# Mutating a minibinder against a ParB/Sulfiredoxin domain-containing protein

Target, a ParB/Sulfiredoxin domain-containing protein from Cyanophyceae: MKKITYQAKLRDLALLVPTEEYSNPELTASLLELGVSDPIIFYTDGGKSRFGMKKLTVKDGNKRLNLAASNPVLGDLTATVILIENLAMEFTPDLETANVKSSVQQSVRQLEQNHYSWKNEKRNISEYCTAKELGIKYGIRLQYLNTVIQGKAKCTRGWSLAQS

Starting binder and first parent sequence: MSKAEIRRHLRVMYRNLRALKSELQDAEISVEAQAEAKEEGFEPYNAKDAYTPADVYNLKKDITLLTMNIKVLENQLQ

Modelled complex:
Amino acid sequence: MKKITYQAKLRDLALLVPTEEYSNPELTASLLELGVSDPIIFYTDGGKSRFGMKKLTVKDGNKRLNLAASNPVLGDLTATVILIENLAMEFTPDLETANVKSSVQQSVRQLEQNHYSWKNEKRNISEYCTAKELGIKYGIRLQYLNTVIQGKAKCTRGWSLAQS
Amino acid sequence: MSKAEIRRHLRVMYRNLRALKSELQDAEISVEAQAEAKEEGFEPYNAKDAYTPADVYNLKKDITLLTMNIKVLENQLQ
């Protein structure tokens, strides 16, 4: 059985456990004064997530993680993590969603650095910015704006490229 | 499983991790911008293509899980 040791913030680890309301003023005070003295222990099992990644189960640390889920100061604490491999490692299959994004990411990343003249004729507004800046300002996912840049769509949410 | 096979899987996992981290950054900024627009009295976009707080939460969860799975595979190369 192999053990893997590394450092992580409690708030990240808490994402992997069910959120439960839990209050413990004495443990909270101890964590604030002494930090996380004992490691948070996870083990791998035969279960898989929806992306084919191995499930991780908390062996020790549930109470500390639940406190950190609701308290940002505790969430910033760094803990030693021990991963115990109970089963033979199954390889994570290629994730179709991430794989598609990866193949497009390289060519689109160069285009994302460019500033474009955008127009929205229905709203009678114009912007000079990157696709990322436009998407953030108007709440549009970048992948849709990139289809406009690539010529795969003429507009999205009323936004199109102004010709120069 | 050979070390060459493990390295091939790790390359895919590293690529996927980079893509998820990039998307998380965009999702966090988009959700913040939507909240600011709402506070200023603009009607928020309710389009199916807008990021939500649930999208941010799920991206963070997937990144953490993928990171830990990468560490398990990296340890098999030792």

All structures and binding outcomes here come from computer predictions rather than measurements.

## Asp26Leu + Leu65Phe + Leu66Ser + Asn75Gln

What is the predicted binding consequence of this variant?

Result: Decline. The parent sequence stays. In the binder's second helix, Leu65 lies against target Met53 and Leu56, Leu66 against Met53, and Asn75 against Ile4; Asp26, in the first helix, has no lasting partner. The variant cannot be placed reliably on the target, so its contacts offer no explanation.

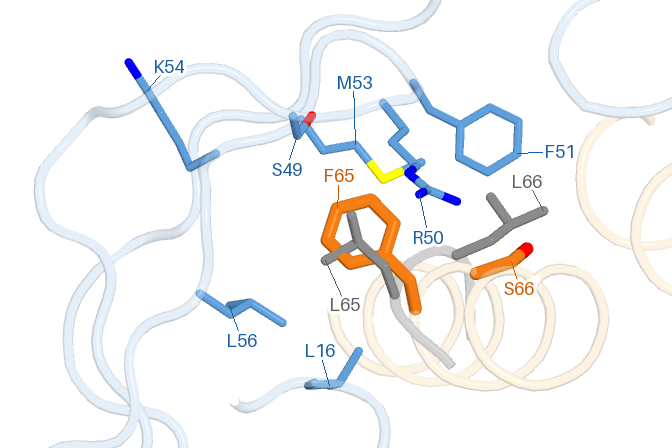
Leu65Phe and Leu66Ser near target Met53 and Leu56, with old side chains gray, new ones orange and target residues blue. Each close-up shows one of several predicted models, with close polar atoms joined by dashes; the discussion ignores those that don't recur across predictions.

## Tyr51Phe + Tyr57Glu + Leu65Ile + Asn75Leu

Are these mutations predicted to help or hurt?

Result: They hurt, and are dropped. Binder Tyr57 rests on target Leu15, a nonpolar neighbor that may suit glutamate poorly. The binder's contacts at 65 and 75 are also at stake, while its loop residue Tyr51 has no regular partner. With the variant's placement uncertain, no single mutation can be blamed.

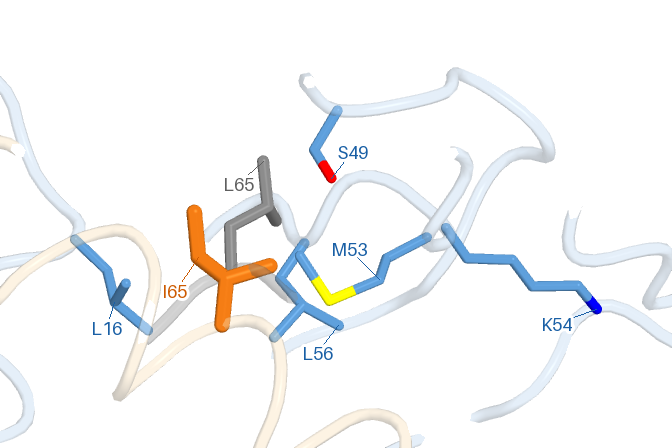
Leu65Ile near target Met53 and Leu56.

## Val72Leu

Would this mutation be a step backward in predicted binding?

Result: No, a large step forward, and the variant becomes the parent sequence. Binder Val72, late in the second helix, touches target Ile4 and Glu85. Leucine keeps both and also reaches Leu83, probably filling the space over these target strands better. The gain comes even though binder Met68 loses target Tyr6 and binder Gln76 loses its hydrogen bond to Glu85.

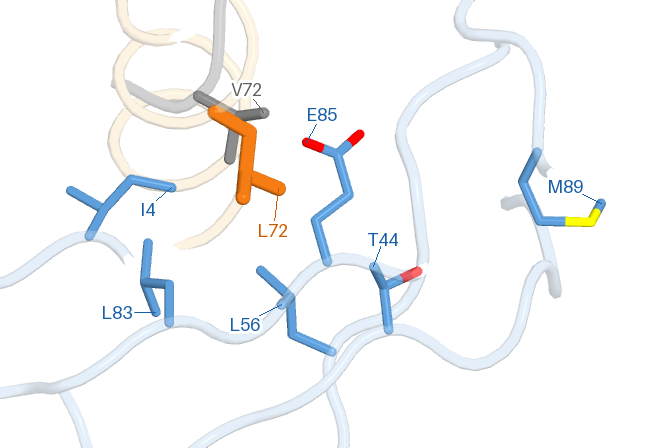
Val72Leu among target Ile4, Leu83 and Glu85.

## Glu23His

Does this mutation reduce the binder's predicted affinity?

Result: No, it leaves it about as is, and Glu23 stays. This first-helix glutamate has no consistent target partner in the parent sequence. Histidine reaches target Gln105, but that contact apparently adds little.

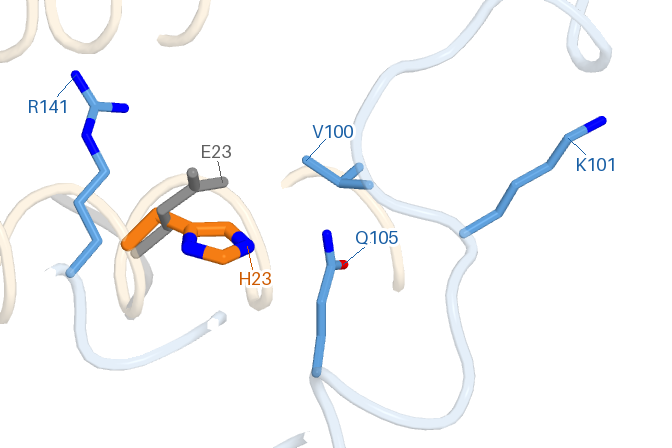
Glu23His near target Lys101 and Gln105.

## His9Met + Leu66Gly + Met68Arg + Asn75Ser

Is predicted binding diminished in this variant?

Result: Yes, greatly, so it is discarded. Binder Met68 sits among target Leu16, Phe42, Leu56 and Leu83, while binder His9, Leu66 and Asn75 touch target Pro93, Met53 and Ile4 respectively. Arginine would bring a charge into a hydrophobic pocket, and glycine tends to destabilize helices. Both are plausible causes, but the variant has no dependable modelled position in which to check them.

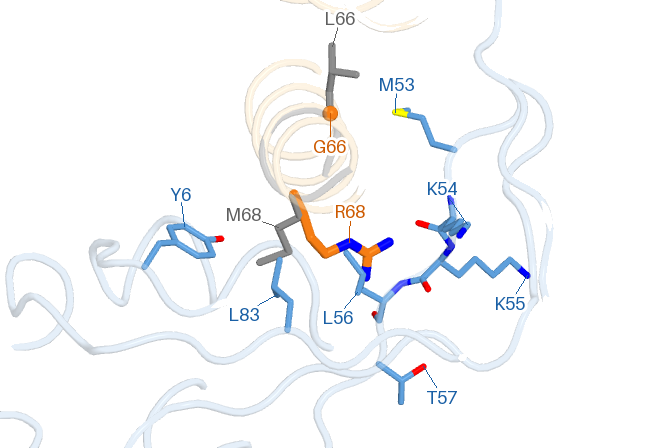
Met68Arg and Leu66Gly, with the variant laid onto the earlier design's pose, near target Met53, Leu56 and Leu83.

## Arg15Ala + Val31Ile + Tyr57His + Thr64Val

Might this variant be expected to bind more poorly?

Result: No; it should bind better, and it becomes the parent sequence. Binder Thr64 touches target Leu16, and valine there touches Asp12 as well. Trading a hydroxyl for a methyl plausibly suits the neighboring leucine. Binder His57 keeps tyrosine's contact with target Leu15, and positions 15 and 31 have no persistent partners before or after. Binder Glu36 also gains target Arg157. The credit belongs to the whole set.

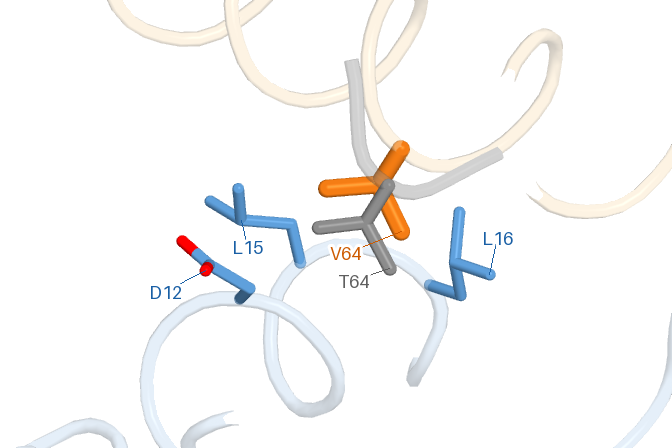
Thr64Val beside target Asp12, Leu15 and Leu16.

## Val12Ile + Ile31Val + Asp49His + Tyr51Lys

What verdict describes the predicted effect on binding?

Result: None, or nearly so, and the parent sequence stands. Binder position 12 loses target Leu95, while 31 remains unengaged. In the binder's loop, Asp49 makes a backbone hydrogen bond to target Lys152 and Tyr51 leans on it; His49 only grazes it and Lys51 lets go. Binder Ser30 and Glu36 lose contacts too. These interactions seem dispensable in this arrangement.

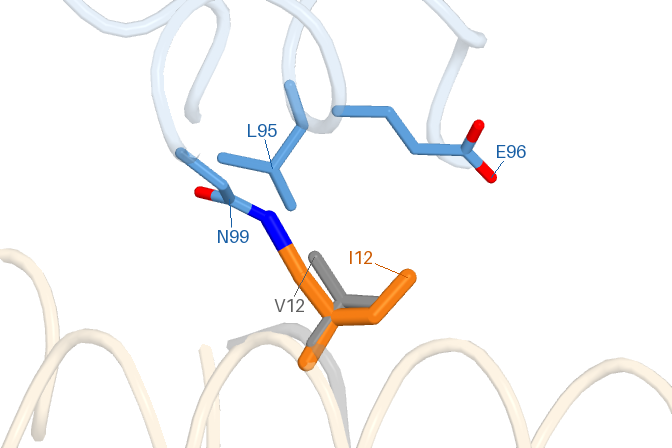
Val12Ile near target Leu95 and Asn99.

## Tyr45Phe + Leu65Phe + Lys71Tyr + Asn75Ser

Do these mutations help or hurt in the prediction?

Result: They hurt, and none is kept. Binder Phe45 extends tyrosine's contact with target Lys154 across Gly151 to Ala153. Binder Phe65 adds target Ser49, Met53 and Lys54 to leucine's partner, Leu56. Binder positions 71 and 75 still touch target Tyr6 and Ile4. These contacts do not explain the decline, and show that touching more residues need not mean fitting better.

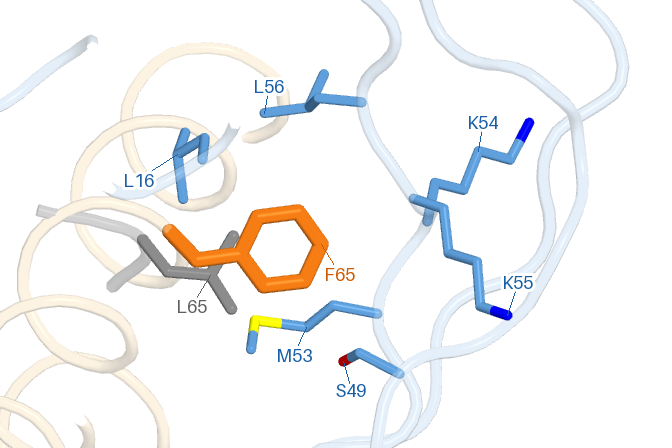
Leu65Phe among target Ser49, Met53, Lys54 and Leu56.

## Glu40Pro + Phe42Val + Lys71Tyr + Leu73Val

Would this variant be a predicted step backward?

Result: No, more like standing still, so the parent sequence remains. Binder Pro40 gives up glutamate's hydrogen bonds to target Lys122 and Gly158 and its contact with Arg157. The smaller valines at binder 42 and 73 lose target Cys155 and Phe91, while binder Tyr71 adds Leu83 to Tyr6. The binder docks differently, which may offset the losses.

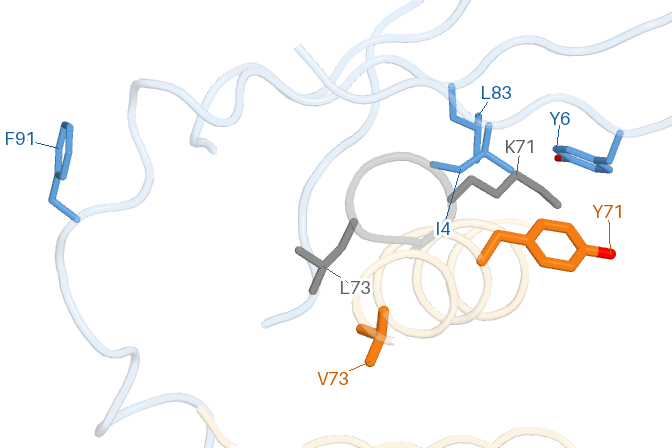
Lys71Tyr and Leu73Val near target Tyr6, Leu83 and Phe91.

## Glu43Asp + Asp55Ala + Lys61Ala + Leu66Thr

Do these mutations reduce the computed affinity?

Result: No, they raise it, and this variant is the new parent sequence. Binder Ala61 and Thr66 keep the contacts with target Leu15 and Met53 using smaller side chains. Binder position 43 trades a glancing touch on target Lys154 for one on Arg157, and 55 stays unengaged.

The binder also moves a little. Its Val12, Asn16 and Ala19 now meet target Ala98, Lys101 and Gln105, while Ala19 leaves Lys101 and Ile29 leaves Gln143 and Tyr144. Less bulk may allow better seating, though no mutation is isolated.

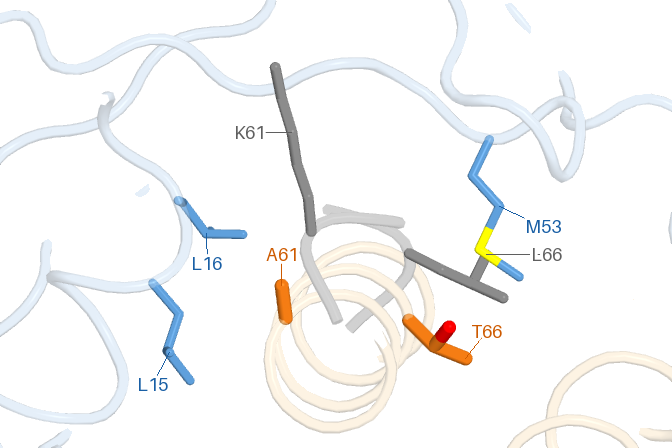
Lys61Ala and Leu66Thr beside target Leu15 and Met53.

## Glu39Asp

Is modelled binding diminished by this mutation?

Result: No, it is essentially undiminished, and Glu39 is retained. This binder loop residue forms a salt bridge with target Arg123 and lies against Tyr138. The shorter aspartate keeps the bridge but loses Tyr138, suggesting that the ring contact matters little.

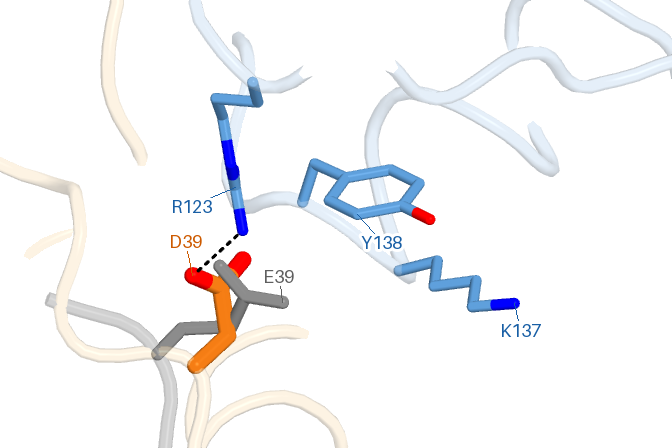
Glu39Asp near target Arg123 and Tyr138.

## Asp62Glu

Might this variant be expected to bind the target more poorly?

Result: No; binding should be similar, and Asp62 stays. This second-helix aspartate pairs with target Arg50 and touches Phe51. Glutamate holds neither, and binder Glu39 slips off target Tyr138. The salt bridge to Arg50 therefore appears to contribute little.

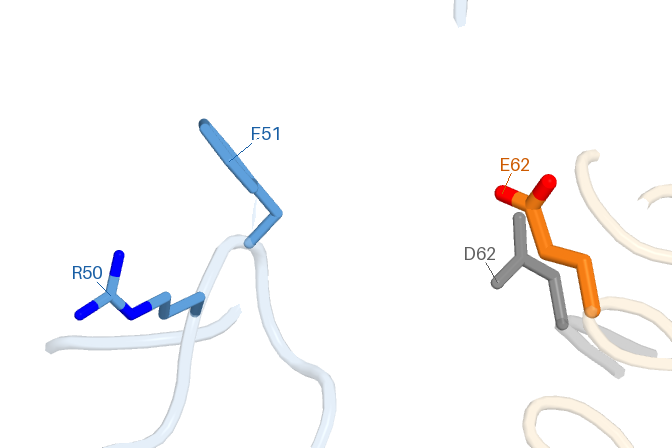
Asp62Glu near target Arg50 and Phe51.

## Arg8Leu + Ala19Ile + Asp26Glu + Lys71Ala

How does predicted binding change?

Result: Decline. It is steep, and the variant is dropped. Binder Asp26 forms a salt bridge with target Lys132 and touches Ile136; as the binder shifts, Glu26 instead lies near target Glu112, where like charges may repel. Binder Ala71 loses target Tyr6, Ile19 only skims Gln105, and Leu8 gives up a faint touch on Leu95. Binder Asn16 and Ser30 also lose target Lys101 and Ile136, so the damage is probably spread out.

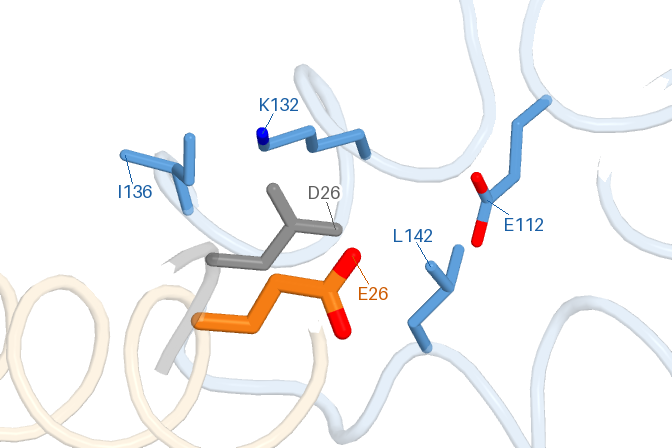
Asp26Glu near target Glu112, Lys132 and Ile136.

## Arg8Met + Ala19Phe + Lys48Glu + Asn69Gly

Is this combination predicted to help or hurt?

Result: It hurts badly, and is set aside. Binder Asn69 touches target Met53 and Lys54 and hydrogen bonds to the Lys54 backbone; glycine has no side chain to do so. Binder Glu48 loses lysine's backbone hydrogen bond to target Arg141 and most of its contact with Tyr144. Binder positions 8 and 19 keep their partners. Elsewhere the second helix gains contacts while the first loses some. The missing hydrogen bonds are likely contributors.

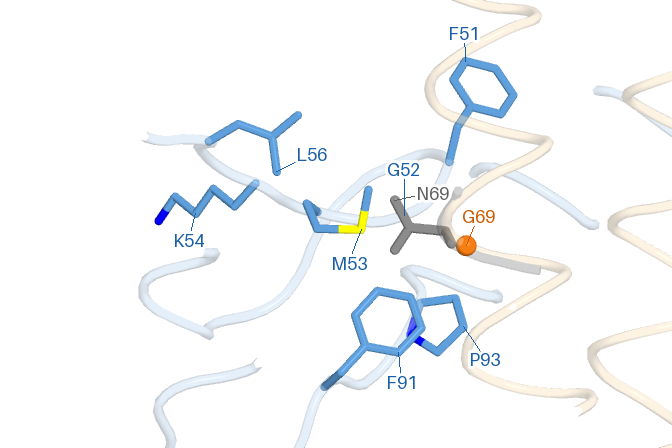
Asn69Gly near target Met53, Lys54 and Phe91.

## Leu20Ile + Asp43Asn + Asn46Thr + Ala61Gln

Would these mutations be a step backward for this binder?

Result: Yes, predicted binding worsens, and the parent sequence is kept. Binder Gln61 adds a hydrogen bond to the backbone of target Leu15, but Thr46 loses asparagine's backbone bond to target Arg157, and binder positions 20 and 43 lose their slight contacts. The binder shifts, and its Val12, Asn16 and Ala19 leave target Ala98, Lys101 and Gln105. Renewed bulk at 61 may help undo that seating.

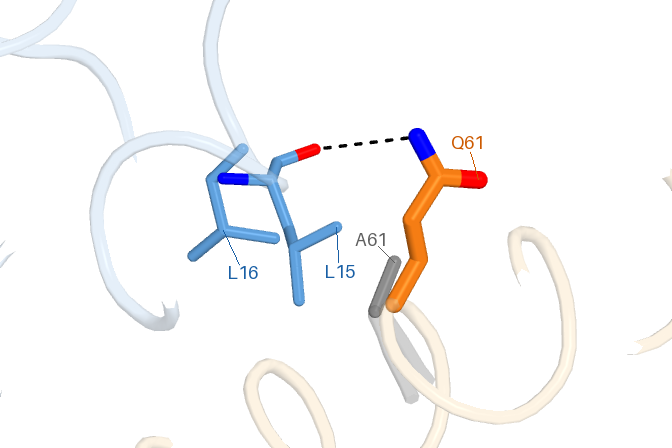
Ala61Gln beside target Leu15 and Leu16.

## Lys48Tyr + Asp49Met + Tyr51Gln + Lys71Gly

Does this set of mutations reduce the predicted affinity?

Result: Yes, sharply, and it is not carried forward. In the parent sequence, binder Lys48, Asp49 and Tyr51 make backbone hydrogen bonds with target Arg141 and Gly139. Asp49 also forms a salt bridge with target Arg157 and a hydrogen bond with Thr156. The variant docks differently and loses all of these, and binder Gly71 loses target Tyr6. Replacing 49 and 51 was tolerated earlier, when they met only target Lys152, so their value probably depends on how the loop sits.

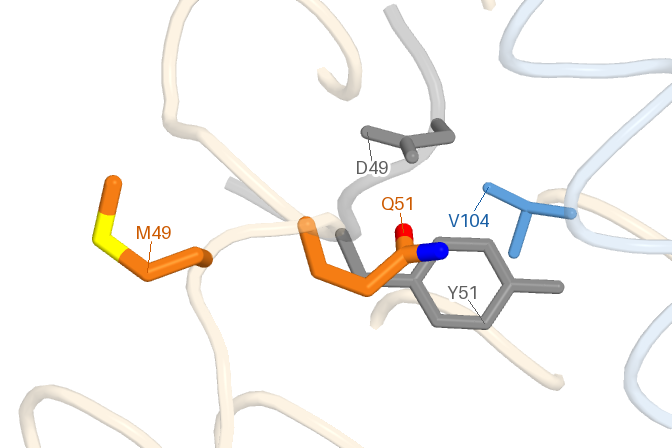
Asp49Met and Tyr51Gln, with the old binder laid onto the new pose and target Val104 drawn.

## The final design

The best design carries Val72Leu, then Arg15Ala + Val31Ile + Tyr57His + Thr64Val, then Glu43Asp + Asp55Ala + Lys61Ala + Leu66Thr. It is predicted to bind far better than the starting binder, with a confidently modelled interface.

Final sequence: MSKAEIRRHLRVMYANLRALKSELQDAEISIEAQAEAKEEGFDPYNAKDAYTPAAVHNLKADIVLTTMNIKLLENQLQ

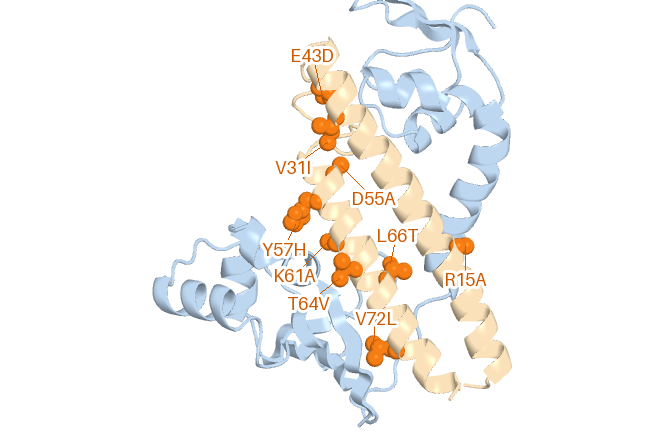
The whole final complex, with the target pale blue, the binder pale orange and side chains that differ from the start as orange spheres.

## What this target wants from a binder

The predictions favor nonpolar side chains along the binder's second helix, facing target Ile4, Leu16, Phe42, Leu56 and Leu83. Leucine at 72 has the clearest support, since it gives a large gain on its own. Val64, Leu65 and Met68 complete this face, with Asn69 bonding to the target backbone and small residues at 61 and 66. Their support comes only from combined mutations.

In the final arrangement, the predictions also favor a short acid at binder 26 for target Lys132, and the binder's Lys48, Asp49 and Tyr51 beside target Gly139 to Arg141, with Asp49 pairing with Arg157. Binder Val12, Asn16 and Ala19 rest along the target helix from Ala98 to Gln105. The single changes tried at binder 23, 39 and 62 make little predicted difference.

The predictions argue against a charge at binder 68, glycine in the second helix, phenylalanine or isoleucine at 65, bulky residues at 19, and replacing Asn75. Each appears only alongside other mutations, so these are cautions rather than isolated causes.